# Nanobody variants against a Bacteroidota 8-oxo-dGTP diphosphatase

The target is 8-oxo-dGTP diphosphatase from Bacteroidota, a type of enzyme that breaks down oxidized nucleotides.

Target sequence: MYIPILVTAAIIKKESKILIGKRAPNRHLAGYWEFPGGKMETGETPQECLKREIKEELGIIIKVNDFFMENEHQYDQKMIYLKAFECEYVSGEIVLKDHDQIEWVEVSEFVNFEFAAADIPFINALNGE

Starting nanobody: QVQLVESGGGLVQAGGSLRLSCAASGFTDSYYMMAWFRRAPGKEREFVAAIDESWGVTFYTDSVKGRFTISRDHAKNTVSLQMNSLRPEDTAVYYCAAVFQRKDQDEPTAYWGQGTRVTVSA

Modelled complex:
Amino acid sequence: MYIPILVTAAIIKKESKILIGKRAPNRHLAGYWEFPGGKMETGETPQECLKREIKEELGIIIKVNDFFMENEHQYDQKMIYLKAFECEYVSGEIVLKDHDQIEWVEVSEFVNFEFAAADIPFINALNGE
Amino acid sequence: QVQLVESGGGLVQAGGSLRLSCAASGFTDSYYMMAWFRRAPGKEREFVAAIDESWGVTFYTDSVKGRFTISRDHAKNTVSLQMNSLRPEDTAVYYCAAVFQRKDQDEPTAYWGQGTRVTVSA
């Protein structure tokens, strides 16, 4: 019997642009773009999880704002519950650790990127769909 | 010694309501989440609802959205499941789970209660 896995994602805004990252080579779904985030750990709030994951992955400081949207995604033999939060960039210079590339993009530019399946509902919602 | 004790199950007619409760004791670590699962006769245990411990964000399987509400009482160390608009398909033994996700583990681990039976008659 599978136990659900709680995963968070950060929709990080800086001015009118949103941060997206390209998954590193030799990782599952390498080459696909995503909103950064990660698995929640016991004893963490989603805010603590996002701040920790973003600092670890990108080396920057963010402010976590409101809940944006959730997506339930069956992946292999695991049920993943992904919750996305609106965030703001606060400070720091990006240092890539888990992503091959990052981009700050306008929502209108999302069509130029191939996103991981679990993130597509968020892409659609941000486009007004 | 960790313990989860469910209560509140019973027999109810379709369209009725029940409230399940789960009392947790003996746990020394913070939970990742508290959850309800169910096992219908002849079927495998399936996820029903969960609430994360720290922020109270809720999760539901599709078949119960809008009908079931999970809630957490930190002071009493309980988790509850309000079940409204019950259907015969909701008939099952309902299990409470205390779930942990450690940094170095790929999969969460859970402690289970003994279950409480819910029967929904047509």

The site on the target spans the N-terminal residues Met1 to Thr8, a stretch from Lys39 through a loop into a helix, and strand residues including Tyr81 and Lys83. All structures and binding changes here come from computed interfaces, not from measurement.

Numbering is sequential along each chain. Target residues are labelled as such, and all others belong to the nanobody.

## p.Phe100Met

Q: What does p.Phe100Met do in CDR3?

A: It ranks lower than the start, which remains the current lead. Phe100 only grazes target Thr42, and the variant has no reliable pose, so contacts leave the loss unexplained.

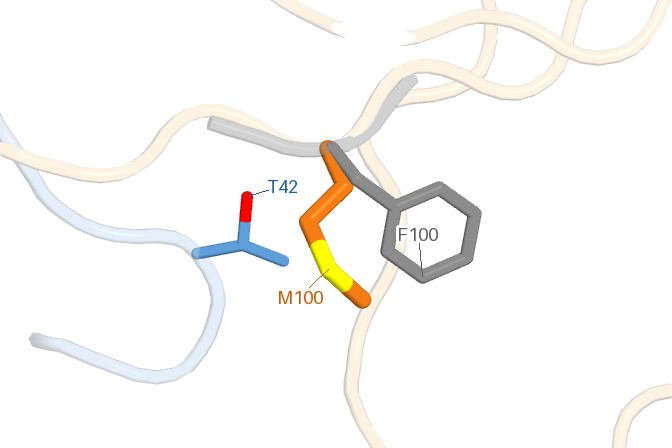
The p.Phe100Met mutation, with the old side chain gray, the new one orange and target Thr42 blue. Only one of the repeated predictions is pictured each time, with dashes for its possible hydrogen bonds; some don't hold up in repeat predictions, and the text doesn't count them.

## p.Trp55Tyr + p.Ala110Glu

Q: How does p.Trp55Tyr + p.Ala110Glu fare?

A: The calculation strongly disfavors it. In the current lead, CDR2's Trp55 rests against target Pro46 and Phe85, and CDR3's Ala110 against target Ile3. The variant cannot be placed reliably. A smaller ring or a charge beside a hydrophobic residue could each be responsible.

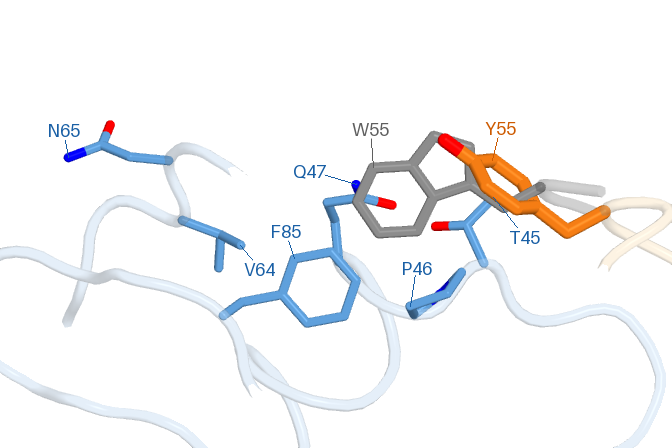
The p.Trp55Tyr mutation near target Thr45, Pro46 and Phe85.

## p.Asp52Trp + p.Thr109Met

Q: What follows from p.Asp52Trp + p.Thr109Met, in CDR2 and CDR3?

A: The rank hardly moves, and the current lead stays. Asp52 only brushes target Leu6, whereas Trp52 covers target Leu6, Met40 and Thr42. However, the pose shifts and Tyr32 loses its packing against those same residues, suggesting an even trade. Met109 gives up threonine's faint contact with target Ile3.

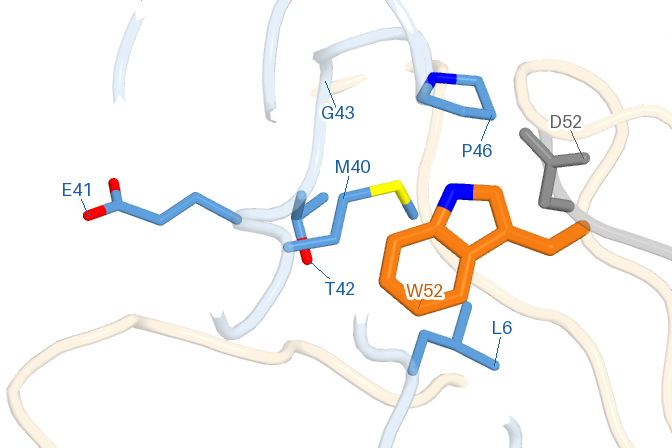
The p.Asp52Trp mutation near target Leu6, Met40 and Thr42.

## p.Gln101Val

Q: Does p.Gln101Val in CDR3 make a difference?

A: It is predicted to strengthen binding and becomes the current lead. Both residues hydrogen-bond to target Thr42 through their backbone, which β-branched valine may hold in a suitable shape. The pose shifts, bringing Trp55 onto target Leu6 and Phe47 onto target Tyr2, while Tyr32 replaces Val99 against target Ile3.

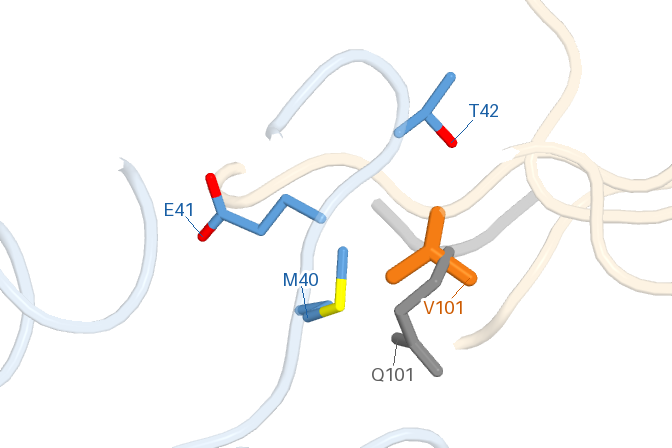
The p.Gln101Val mutation beside target Met40, Glu41 and Thr42.

## p.Phe100Arg + p.Ala110Tyr

Q: Where does the CDR3 pair p.Phe100Arg + p.Ala110Tyr rank?

A: Higher, and both mutations carry forward. Phe100 lay against target Thr42 and Ala110 against target Met1; their replacements only skim target Thr42 and Ile3, respectively. The benefit may be indirect, since Trp55 gains contact with target Val7 and hydrogen bonds with target Glu44 and Lys83. Neither mutation can be credited alone.

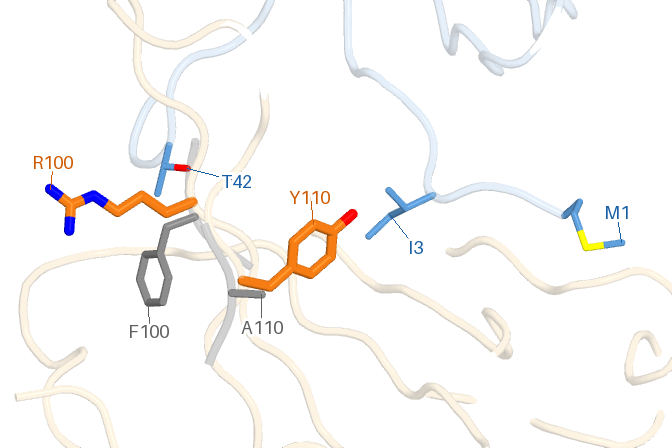
The p.Phe100Arg + p.Ala110Tyr pair with target Met1, Ile3 and Thr42.

## p.Met33Ala + p.Val101Ser

Q: What happens with p.Met33Ala + p.Val101Ser?

A: The predicted effect is strongly negative, with no dependable pose. In the current lead, CDR1's Met33 meets target Ile3 and Leu6, and Val101 leans on target Lys39. Both mutations remove hydrophobic surface, a plausible cost, though their shares cannot be separated.

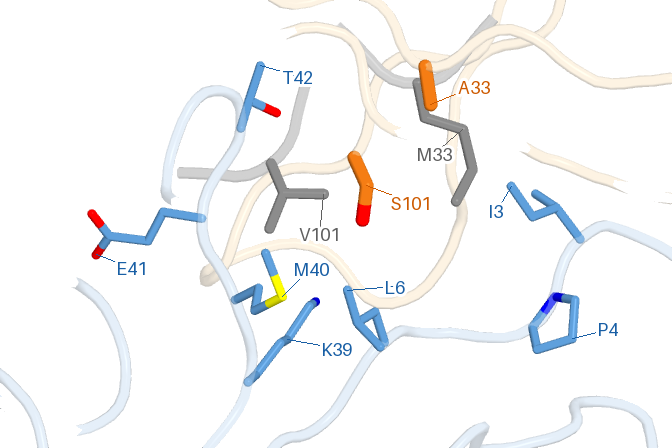
The p.Met33Ala + p.Val101Ser pair with target Ile3, Leu6, Lys39 and Thr42.

## p.Tyr31Asp + p.Arg100Pro

Q: And p.Tyr31Asp + p.Arg100Pro, in CDR1 and CDR3?

A: This variant ranks far lower, and its placement is uncertain. Both original residues lightly touch the target loop around Thr42, so little packing is at stake. Proline might distort the backbone beside Val101's hydrogen bonds, but this pair cannot exclude an effect of Asp31.

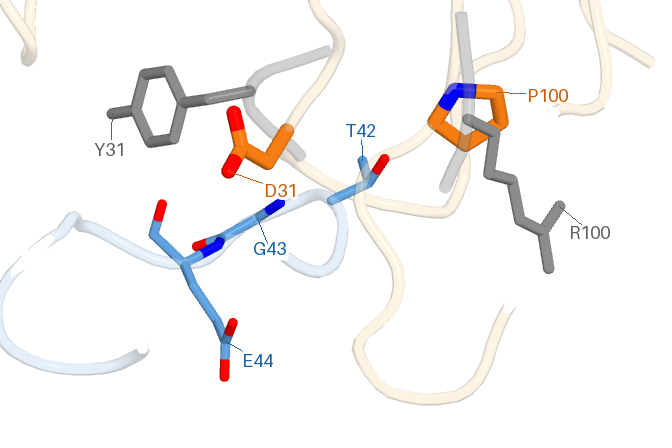
The p.Tyr31Asp + p.Arg100Pro variant laid onto the earlier pose, near target Thr42, Gly43 and Glu44.

## p.Tyr31Ile

Q: What does p.Tyr31Ile do on its own?

A: Predicted binding is essentially unchanged, so Tyr31 stays. Tyrosine skims target Thr42 and Gly43, and isoleucine skims only the former. Neighboring Tyr32 gains contacts while Val101 loses one. The ring at position 31 appears dispensable.

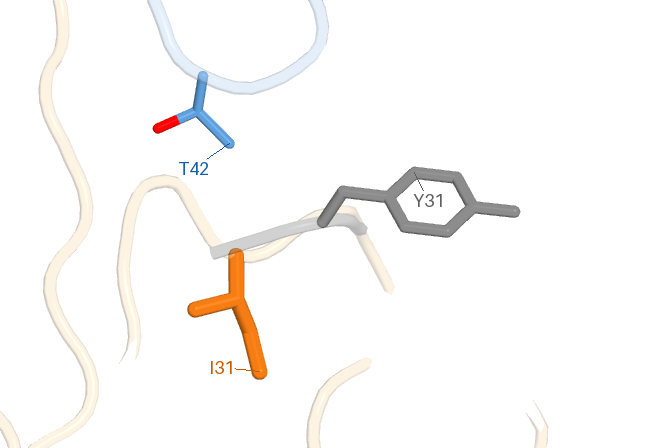
The p.Tyr31Ile mutation near target Thr42, with the old binder laid onto the new pose.

## p.Val57Met

Q: How does CDR2 respond to p.Val57Met?

A: The mutation is predicted to weaken binding. Val57 sits against target Tyr81, whereas methionine merely brushes target Glu70 and Lys83. Trp55 also loses its contact with target Thr8 and its hydrogen bond to target Glu44, so the longer chain may unsettle the loop.

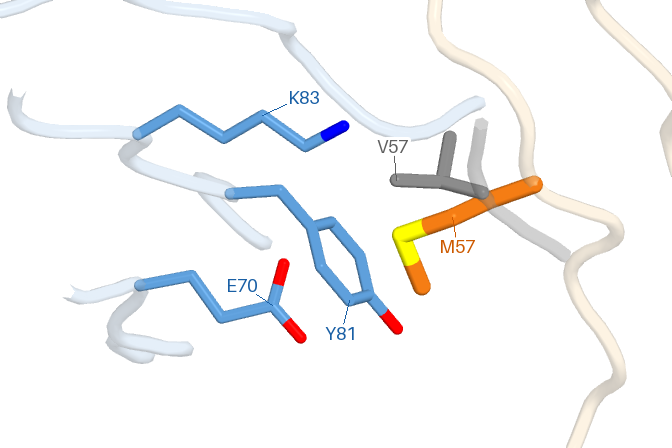
The p.Val57Met mutation among target Glu70, Tyr81 and Lys83.

## p.Val57Ile

Q: What about p.Val57Ile?

A: It is disfavored too. Isoleucine keeps the contact with target Tyr81, and packing is even gained elsewhere, so the contacts do not explain the result. With both larger residues ranking lower, valine's size may simply fit best.

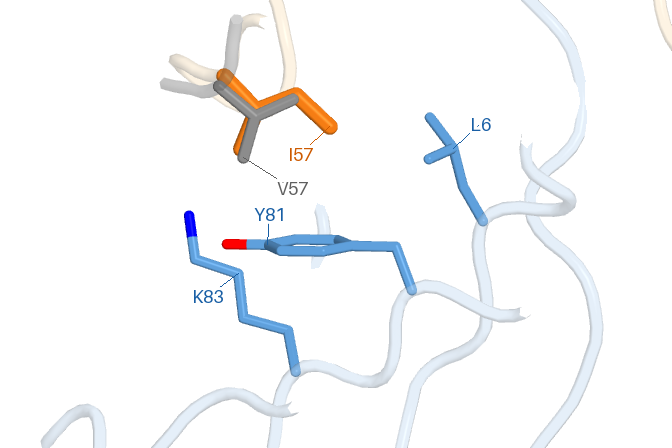
The p.Val57Ile mutation among target Leu6, Tyr81 and Lys83.

## p.Val57Ile + p.Phe59Lys

Q: How does p.Val57Ile + p.Phe59Lys compare with the current lead?

A: It ranks lower. CDR2's Phe59 covers target Pro4, Leu6 and Tyr81. Lysine keeps only the last and adds a salt bridge to target Glu72, while Ile57 reaches target Leu6. Ile57 is already unfavorable alone, so lysine's own effect is unclear, but the salt bridge does not rescue the pair.

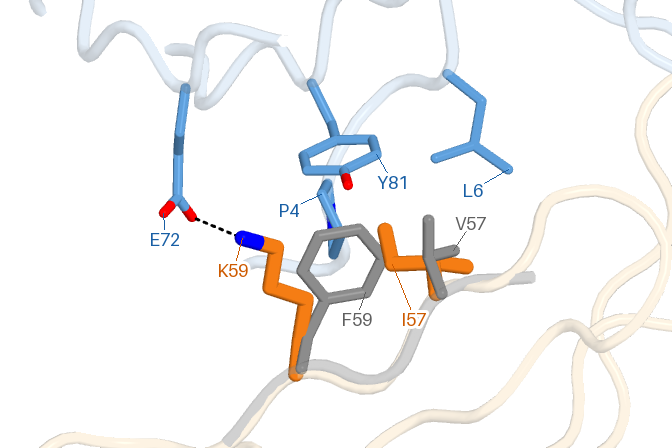
The p.Val57Ile + p.Phe59Lys pair with target Pro4, Leu6, Glu72 and Tyr81.

## p.Val99Ile

Q: What is the effect of p.Val99Ile in CDR3?

A: It is about neutral in the calculation, and Val99 stays. Either side chain rests on target Ile3, and the extra carbon seems to add nothing.

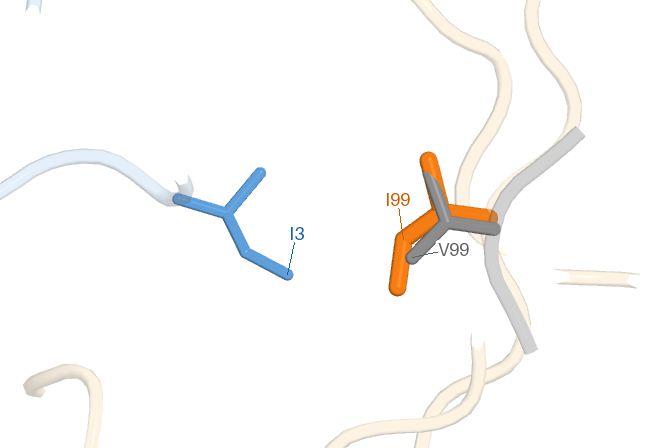
The p.Val99Ile mutation beside target Ile3.

## p.Asp29Leu + p.Tyr31Asp

Q: Which way does p.Asp29Leu + p.Tyr31Asp in CDR1 go?

A: The calculation favors it, making it the current lead. Position 29 has no lasting target contact before or after, and Asp31 grazes target Thr42 and Gly43 as tyrosine did. The gain may be indirect: Ser54 now meets target Thr45, and Lys103 meets target Glu53. Asp31 is tolerated here, which points toward proline as the problem in its earlier pairing.

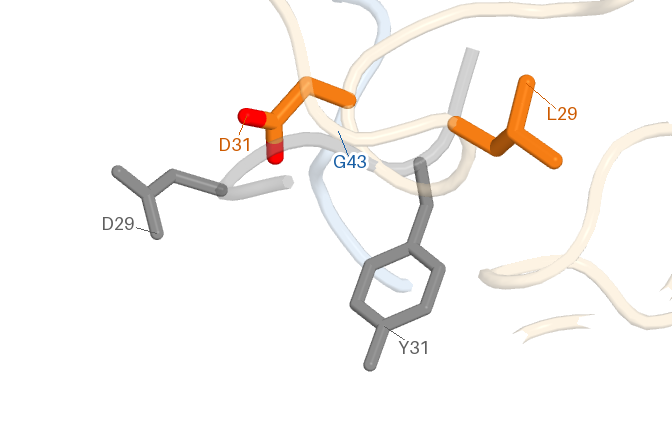
The p.Asp29Leu + p.Tyr31Asp pair with target Gly43.

## p.Asp52Val

Q: What comes of p.Asp52Val in CDR2?

A: The predicted effect is positive, and Val52 is kept. Both residues lie against target Leu6, but a compact nonpolar side chain probably suits leucine better than a carboxylate does, without tryptophan's bulk. Ser54 gains a hydrogen bond to the backbone of target Glu44 and Pro108 meets target Ile3, although some packing is lost elsewhere.

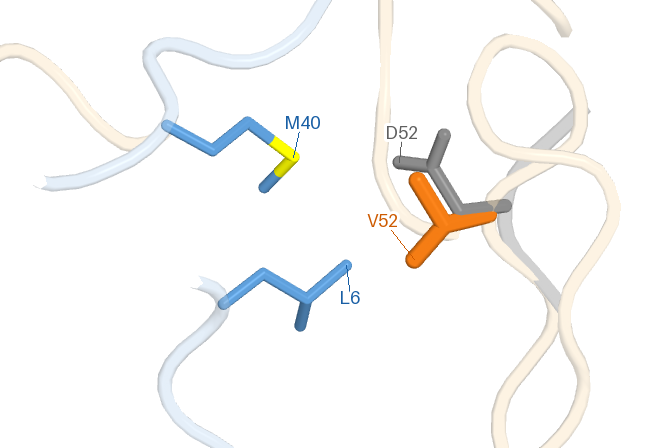
The p.Asp52Val mutation beside target Leu6 and Met40.

## p.Asp31Thr + p.Val52Asp

Q: Where does p.Asp31Thr + p.Val52Asp land?

A: Below the current lead. Thr31 turns a glancing contact into a backbone hydrogen bond with target Gly43. Asp52 returns a charge to target Leu6, and Ser54's bond to target Glu44 disappears. The previous variant suggests that losing Val52 contributes, while threonine's own effect remains unknown.

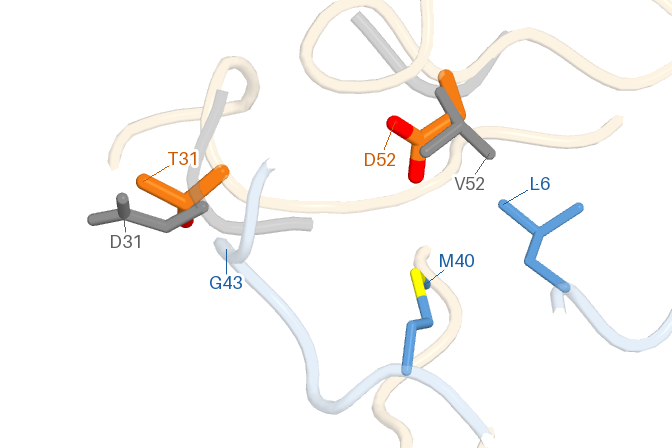
The p.Asp31Thr + p.Val52Asp pair with target Leu6, Met40 and Gly43.

## p.Trp55Thr

Q: What does p.Trp55Thr do in CDR2?

A: It is predicted to weaken binding greatly. In the current lead, Trp55 nestles among target residues including Leu6, Met40, Pro46, Cys49 and Tyr81, and hydrogen-bonds to the backbone of target Glu44. Threonine is probably too small to fill that space, and no trustworthy pose emerges.

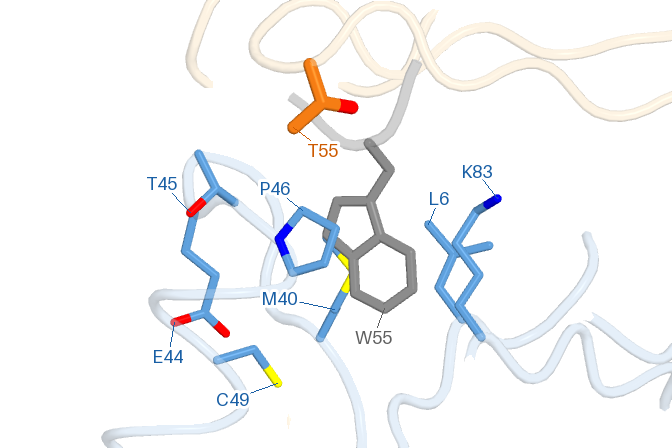
The p.Trp55Thr mutation among target Leu6, Met40, Glu44, Pro46 and Cys49.

## What the target wants from a binder

The best design carries p.Asp29Leu + p.Tyr31Asp + p.Asp52Val + p.Phe100Arg + p.Gln101Val + p.Ala110Tyr. It ranks far higher than the start, and its interface is predicted with confidence.

Final nanobody: QVQLVESGGGLVQAGGSLRLSCAASGFTLSDYMMAWFRRAPGKEREFVAAIVESWGVTFYTDSVKGRFTISRDHAKNTVSLQMNSLRPEDTAVYYCAAVRVRKDQDEPTYYWGQGTRVTVSA

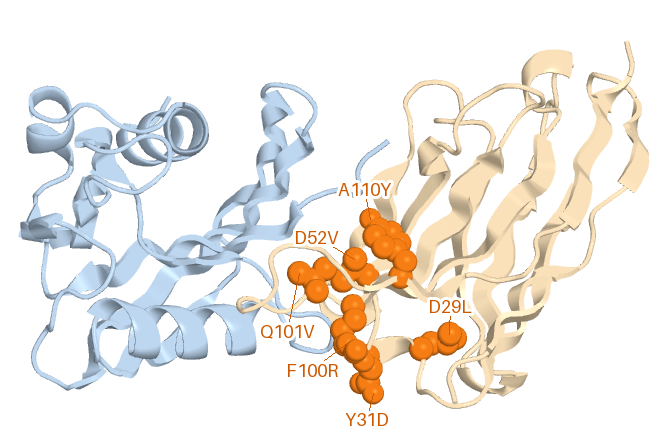
The final complex, with the target pale blue, the nanobody pale orange and side chains that differ from the start as orange spheres.

The predictions favor a hydrophobic CDR2: a large tryptophan at 55, compact valines at 52 and 57 against target Leu6 and Tyr81, respectively, and probably an aromatic ring at 59. Met33, Phe37, Phe47, Pro108 and Tyr110 surround target Ile3 with largely nonpolar surface.

In CDR3, they favor valine at 101, whose backbone bonds to target Thr42. The modelled interface also has Arg102 bonding to that threonine and Lys103 forming salt bridges with target Glu53 and Glu56, though neither position is varied here. Positions 31 and 99 allow some latitude.

The calculation disfavors shrinking Trp55, enlarging Val57, aspartate at 52 and methionine at 100. On the less direct evidence of paired mutations, it also argues against proline at 100 and against trimming Met33 and Val101 together.